Q: The target is an RNA-binding protein from a Flavobacteriaceae bacterium, possibly just one domain of it: MRADLILWNLRYFKSRTLASQACKNGRIKVLGKSIKPSKEIFIGDKIFINKDQILKDITILKLPKNRIGAKIIDLYRKEEGVINKSNNINIKNISIKRTKGSGRPTKKERREIDKYSVK

The starting binder is a nanobody, numbered sequentially along its chain: QVQLVESGGGLVQAGGSLRLSCAVSGRILSASDMGWFRQAPGKEREFVATIAGVWELELYADSVKGRFTISRDTAKNMVFLQMNSLKIEDTALYYCAVARVPGFLKAIRPESMDYWGQGTQVTVSS

Modelled complex:
């Protein structure tokens, strides 16, 4: 399935044209490489998305045949990590610690951030 | 086979500086995550600094932010840690590590690293 179509179907962009433009602008990467909008994506692929100062890494769980409703989107992809560049005062020095006050991380991210060593 | 060799550790007075080097032999992805972890006596191994290979994002633990600088020479397959304004609390065995498959949360987790060096001792005295 084309990368631009998957990004549209998973609701990362408001239109397929915007998803295609993000690919062309180097805002979408697979294994560290910018991809064409037509790049074929498979189940298990990791996609890195840079949108609106937010960096996401996601894993494809199912191929979305159409634009997926927000309530069931987690059946199709897993968001493995999120970095909000706009909330960091130093992009070079992005910290993955829990921020104090607002901006609470997910339960999964908090568990991962609070523990650097597991058995 | 990937191997990591750290160097540059030693004894330094508080307020001093050291530069750690890690030479990586073998084939890894240019997008692989590479960085530094440390372990003080009686403590668990902890994150210090990593370059997340996707967009070459520099990640730092809060305890070292502003004092330590991570860098990479991709042509020489090396990663470096410049440690300034060293404190007694920075005393630890410092490990170079690589995660083959990149991931933002994986880049700070010791358990997500696929390859480790032997470690180089850094001792900060008063």
């Amino acid at each position: 399935m084309r990368a631009d179509l998957i990004l549209w179907n998973l609701r990362y962009f408001k239109s397929r044209t915007l998803a295609s433009q993000a690919c062309k602008n180097g805002r979408i990467k697979v294994l560290g490489k910018s991809i064409k909008p037509s790049k074929e994506i498979f189940i298990g692929d990791k996609i890195f998305i840079n949108k609106d100062q937010i960096l996401k890494d996601i894993t494809i769980l199912k191929l979305p045949k159409n634009r997926i409703g927000a309530k069931i989107i987690d059946l199709y992809r897993k968001e493995e990590g999120v970095i909000n560049k706009s909330n960091n005062i130093n992009i070079k020095n992005i910290s993955i610690k829990r921020t104090k006050g607002s901006g609470r991380p997910t339960k999964k991210e908090r568990r991962e951030i609070d523990k650097y060593s597991v058995k | 086979q990937v191997q990591l060799v750290e160097s540059g550790g030693g004894l330094v007075q508080a307020g001093g500086s050291l530069r750690l080097s890690c030479a990586v032999s073998g084939r890894i992805l240019s997008a692989s995550d590479m960085g530094w972890f440390r372990q003080a006596p009686g403590k668990e191994r902890e994150f210090v600094a990593t370059i997340a290979g996707v967009w070459e994002l520099e990640l730092y633990a809060d305890s070292v932010k502003g004092r330590f600088t991570i860098s990479r020479d991709t042509a020489k397959n090396m990663v470096f840690l410049q440690m300034n304004s060293l404190k007694i609390e920075d005393t630890a065995l410092y490990y170079c590590a690589v995660a083959r498959v990149p991931g933002f949360l994986k880049a700070i987790r010791p358990e997500s690293m696929d390859y480790w060096g032997q470690g180089t001792q850094v001792t900060v005295s008063s």

A: Every structure and binding outcome discussed here is computed, with none measured.

Q: What happens in the first trial, with L59P in the binder's CDR2 loop and F104Y and I108V in CDR3?

A: The variant underperforms the starting design in silico. Originally, L59 rests against target I94 and I96, and I108 against target Y116. F104 lies among target F48, L55, K56, D57 and I83, its backbone hydrogen-bonding to D57. The variant has no reliable pose, so its contacts are unknown and no single substitution can be blamed.

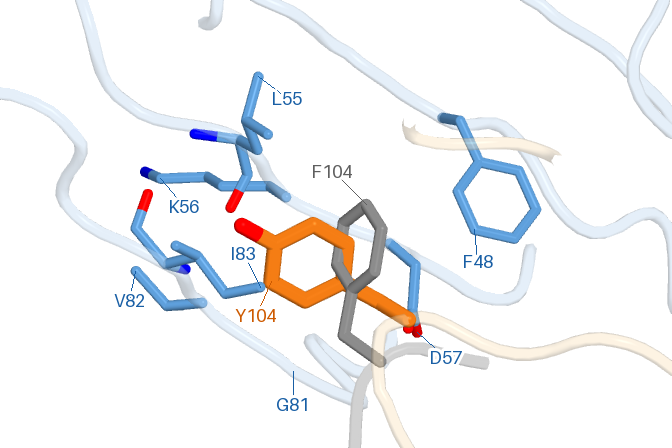
F104Y overlaid on the earlier pose near target F48, L55 and D57, with the old side chain gray, the new one orange and target residues blue. Each close-up shows one of several predicted models, with close polar atoms joined by dashes; the discussion ignores those that don't recur across predictions.

Q: What about L105S and I108T in CDR3?

A: The pair is predicted to be tolerated, with no clear gain, so the start remains the working design. The pose shifts. Where L105 leaned on target G81, serine hydrogen-bonds to target D57 and touches E80, and binder F104 now reaches G81. T108 gives up the contact with target Y116. These gains and losses may cancel.

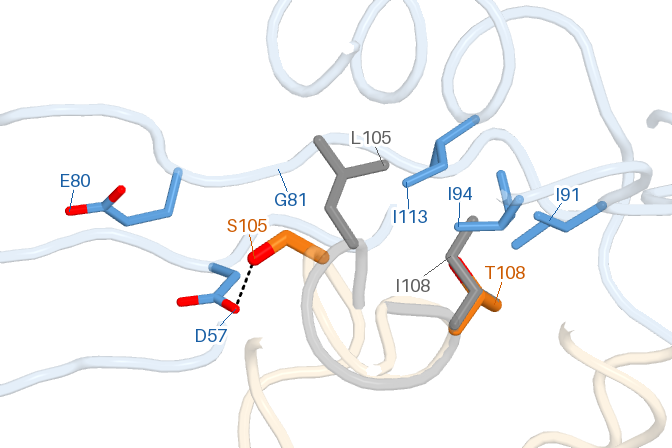
L105S and I108T, with the old binder overlaid on the new pose, near target D57, E80 and G81.

Q: And E58W in CDR2 with G103R in CDR3?

A: This is a poorer predicted binder, and it cannot be placed reliably. Binder E58 had no lasting target contact, while G103 only grazed target F48 and D57. Glycine permits backbone shapes that other residues resist, so replacing it might disturb the neighboring F104, though the tryptophan could also be responsible.

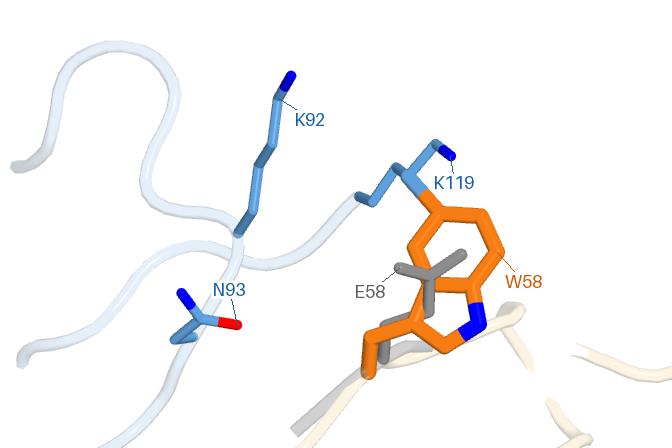
E58W with target K92, N93 and K119.

Q: How do F104Y and I108V fare without L59P?

A: They are predicted to weaken binding, again leaving the pose uncertain, so the first trial's loss did not require the proline. Tyrosine adds a hydroxyl that may fit poorly against target F48, L55 and I83. Valine shortens the contact with target Y116, but the tolerated variant with T108 lost that contact altogether, making tyrosine the likelier suspect.

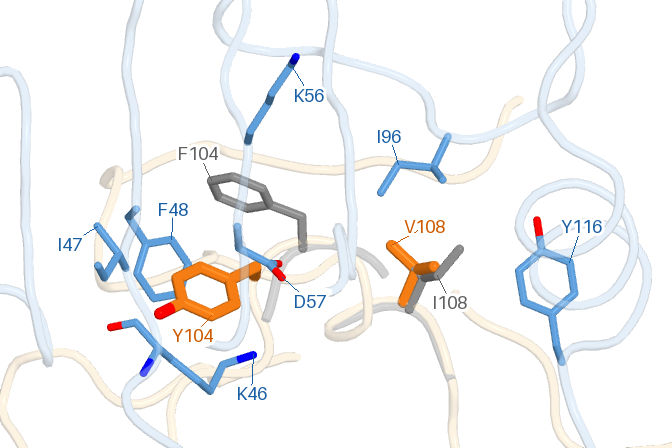
F104Y and I108V overlaid on the earlier pose near target F48, D57 and Y116.

Q: Suppose I108V comes with L29V in CDR1 and P110G in CDR3?

A: That combination underperforms in silico, with no dependable pose. Besides I108 meeting target Y116, there was little contact to lose: binder L29 brushed target L31, and P110 made no steady contact. Exchanging rigid proline for glycine might loosen CDR3, but valine at 108 remains a possible cause too.

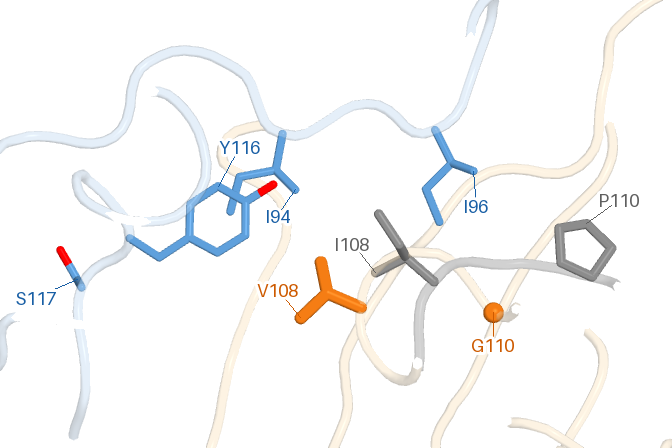
I108V and P110G with target I94, I96, Y116 and S117.

Q: What comes of G103D and P110Y, both in CDR3?

A: The variant is predicted to bind more weakly, and its placement is unresolved. Aspartate would bring negative charge to a position bordering target D57. However, positively charged arginine also appeared here in a poorer variant, so losing glycine is the more consistent explanation. Removing P110 could contribute as well.

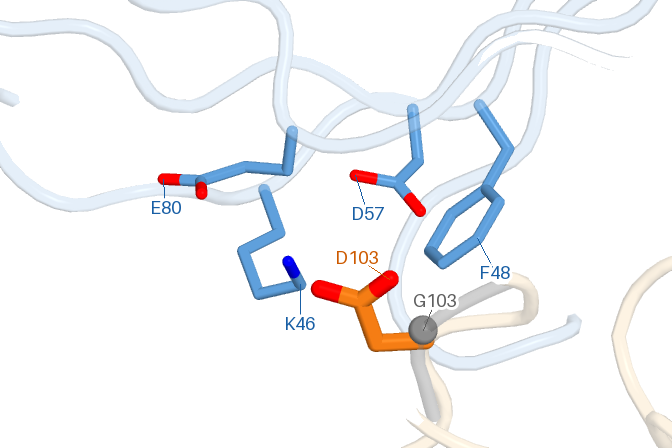
G103D overlaid on the earlier pose near target K46, F48, D57 and E80.

Q: What about E58Q in CDR2 with V101A, F104Y and R109H in CDR3?

A: Together they are predicted to be damaging, and no trustworthy pose emerges. Binder V101 lay against target K46, and R109 formed a salt bridge with target E112. Alanine offers less surface, and mostly neutral histidine is a poor replacement for arginine's charge. The suspect F104Y is also present, while E58 had no steady contact to lose.

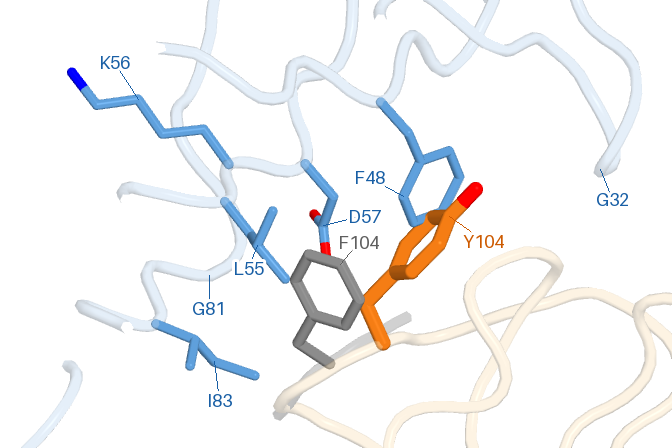
F104Y overlaid on the earlier pose near target F48, L55, D57 and I83.

Q: And if L105S and I108T return alongside L29D in CDR1 and W55F in CDR2?

A: This variant outperforms the start in silico and becomes the working design. The pose is different. Binder W55 lay against target R27, K29, F48, N50 and L55; the smaller phenylalanine keeps these partners and adds I49, perhaps seating more snugly. S105 hydrogen-bonds to the backbone of target E80, while D29 and T108 make no steady contact. Since L105S and I108T made little difference before, W55F or L29D probably matters, but neither is isolated.

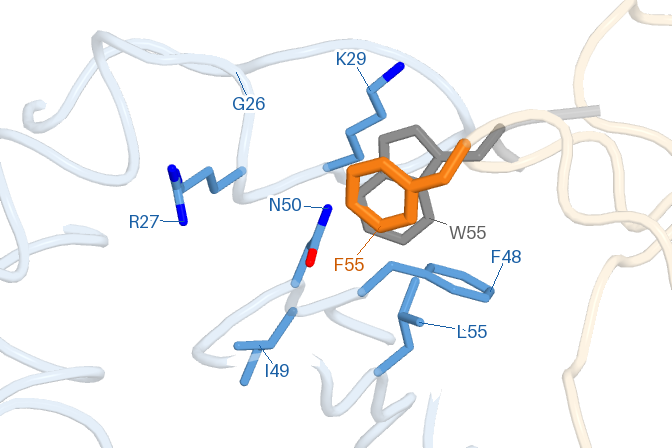
W55F with target R27, K29, F48, I49, N50 and L55.

Q: From there, what do V54R and F55Q in CDR2 do with F104H and S105G in CDR3?

A: They are predicted to weaken binding greatly, leaving no reliable pose. Binder V54, F55 and F104 all touched target F48, and all become more polar, which probably strips away hydrophobic packing. Arginine also brings positive charge toward target K29, and glycine lacks the hydroxyl that S105 could offer target E80.

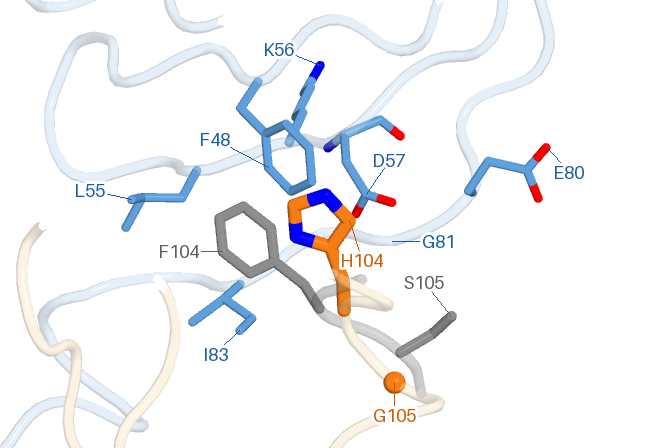
F104H and S105G overlaid on the earlier pose near target F48, D57 and E80.

Q: How about A31D in CDR1 with G103Y, F104I and K106Y in CDR3?

A: The result is a far poorer predicted binder that cannot be placed with confidence. Isoleucine is hydrophobic, but may not reproduce the flat ring of F104, which spanned target F48 to I83. G103 is lost again, and binder A31, which sat against target G32, gains bulk and charge. Any relief from removing K106, close to the like-charged target K46, is not enough.

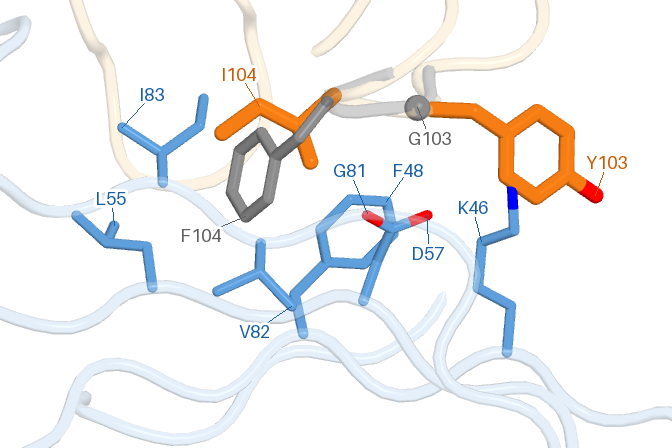
F104I and G103Y overlaid on the earlier pose near target K46, F48, D57 and I83.

Q: What of V54Y and L57A in CDR2 with P102T in CDR3?

A: This set underperforms heavily in silico, and its pose is uncertain. Binder P102 lay against target F48 and made a backbone hydrogen bond to K46; threonine may hold that geometry less well. Alanine probably cannot reach target I83 as L57 did, and tyrosine may crowd the space V54 filled beside target K29 and F48.

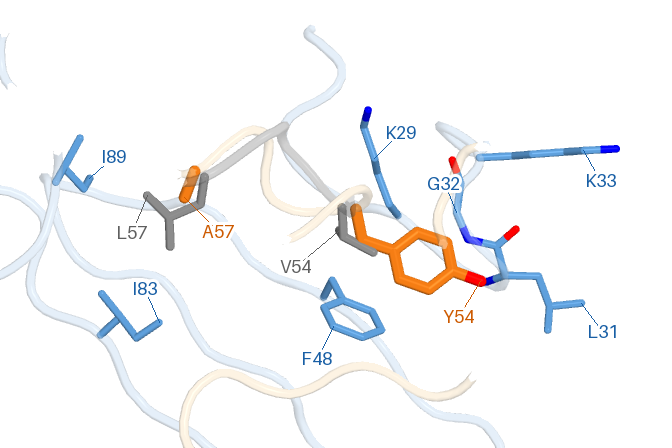
V54Y and L57A overlaid on the earlier pose near target K29, F48 and I83.

Q: What happens with E58P in CDR2 and K106R in CDR3?

A: The pair is predicted to be advantageous and joins the working design. The pose shifts. Binder E58 only skimmed target N88 and N90, whereas P58 makes a backbone hydrogen bond to N88, and neighboring L57 gains contact with target L55. Proline may steady the loop in a way the earlier tryptophan and glutamine could not. Binder K106 sat close to target K46, while arginine, though still positive, only brushes it. Either substitution could account for the gain.

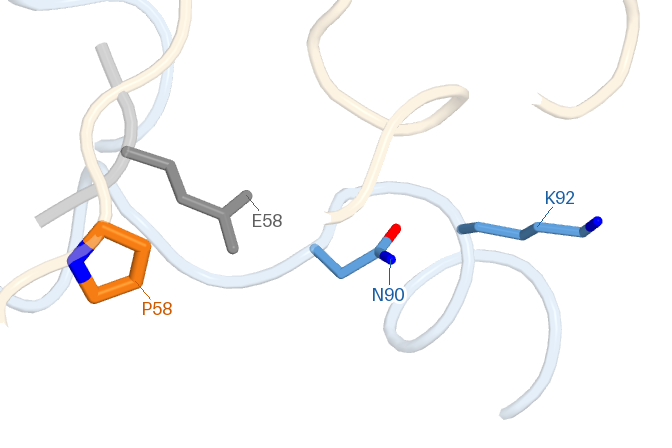
E58P with target N90 and K92.

Q: And L57M in CDR2 with F104S and S105T in CDR3?

A: Binding is predicted to be much weaker, with no dependable pose. Serine removes the F104 ring that lay against target F48, L55 and I83, the most plausible cause. Yet methionine also alters the fit of binder L57 against target L55 and I83, and threonine adds a branch where S105 lightly touched target E80 and G81.

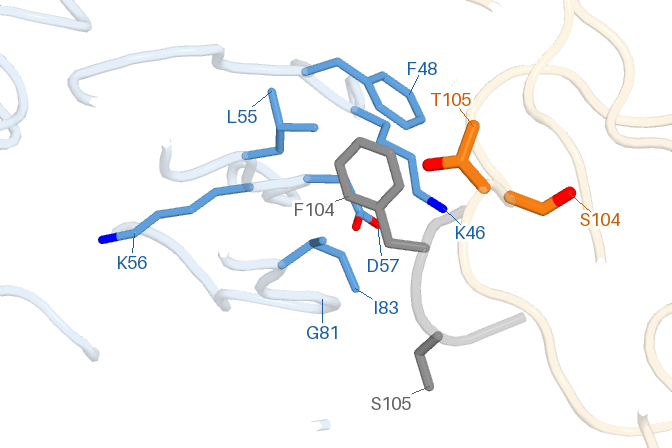
F104S and S105T overlaid on the earlier pose near target F48, D57, G81 and I83.

Q: What about A52I and E56D in CDR2 with A107L in CDR3?

A: This is a far better predicted binder and becomes the working design. None of the replaced residues had a steady target contact. Now I52 grazes target L55 and I83, L107 grazes I83, and D56 still makes no steady contact. As the pose shifts, framework K65 meets target N88, while binder V54 loses target K29 and L57 loses I83. The larger hydrophobic side chains may fill space around I83 or support the loops, but such light contacts do not fully explain so large a gain.

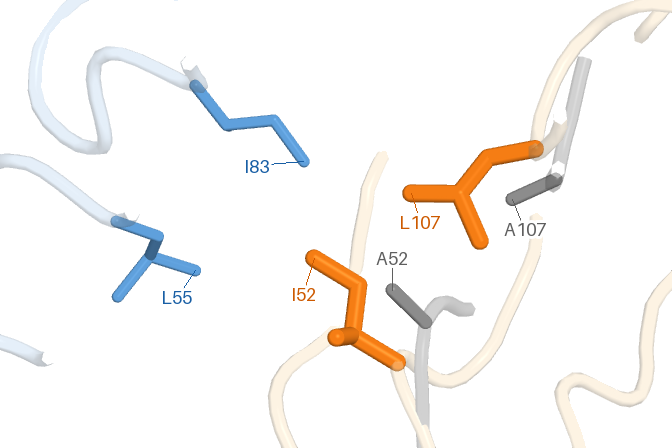
A52I and A107L with target L55 and I83.

Q: How do I52L and L59F in CDR2 fare with S105T in CDR3?

A: They are predicted to be severely damaging, and the pose becomes unreliable. Binder L59 fitted against target I83 and N88, where phenylalanine may be too bulky. Leucine changes the branching at 52, beside target L55 and I83. S105T, near target E80 and G81, appears in another large loss, but again with companions.

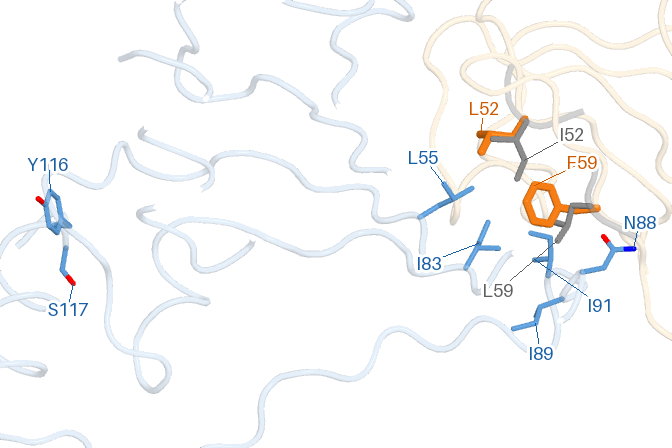
L59F and I52L with target L55, I83, N88 and I91.

Q: Which design is best overall?

A: The working design, carrying L29D, A52I, W55F, E56D, E58P, L105S, K106R, A107L and I108T, far outperforms the start in silico and has a confidently predicted interface. Its sequence is: QVQLVESGGGLVQAGGSLRLSCAVSGRIDSASDMGWFRQAPGKEREFVATIIGVFDLPLYADSVKGRFTISRDTAKNMVFLQMNSLKIEDTALYYCAVARVPGFSRLTRPESMDYWGQGTQVTVSS

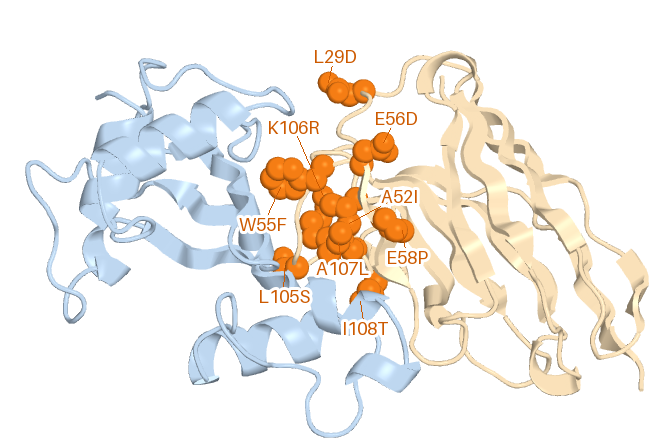
The final complex, with the target pale blue, the binder pale orange and side chains that differ from the start as orange spheres.

Q: What does this target want from a binder?

A: The predictions favor hydrophobic cover over the target strands bearing F48, L55 and I83. Binder F55 and F104 supply aromatic rings, with V54 and P102 against target F48, L57 against L55, and L59 against I83 and N88. Backbone hydrogen bonds link binder P102 to target K46, F104 to D57, and framework Y60 to N88, while framework K65 rests on the target helix at N88 and I91.

Around this core, the predictions favor aliphatic bulk at binder positions 52 and 107, proline at 58 and small, polar serine at 105, though each arrived with other changes. They disfavor replacing G103 or F104, even with tyrosine, making position 55 polar, and enlarging V54 or L59. Those warnings also come from combined substitutions, and are best supported at 103 and 104, where every replacement tried belongs to a poorer predicted binder.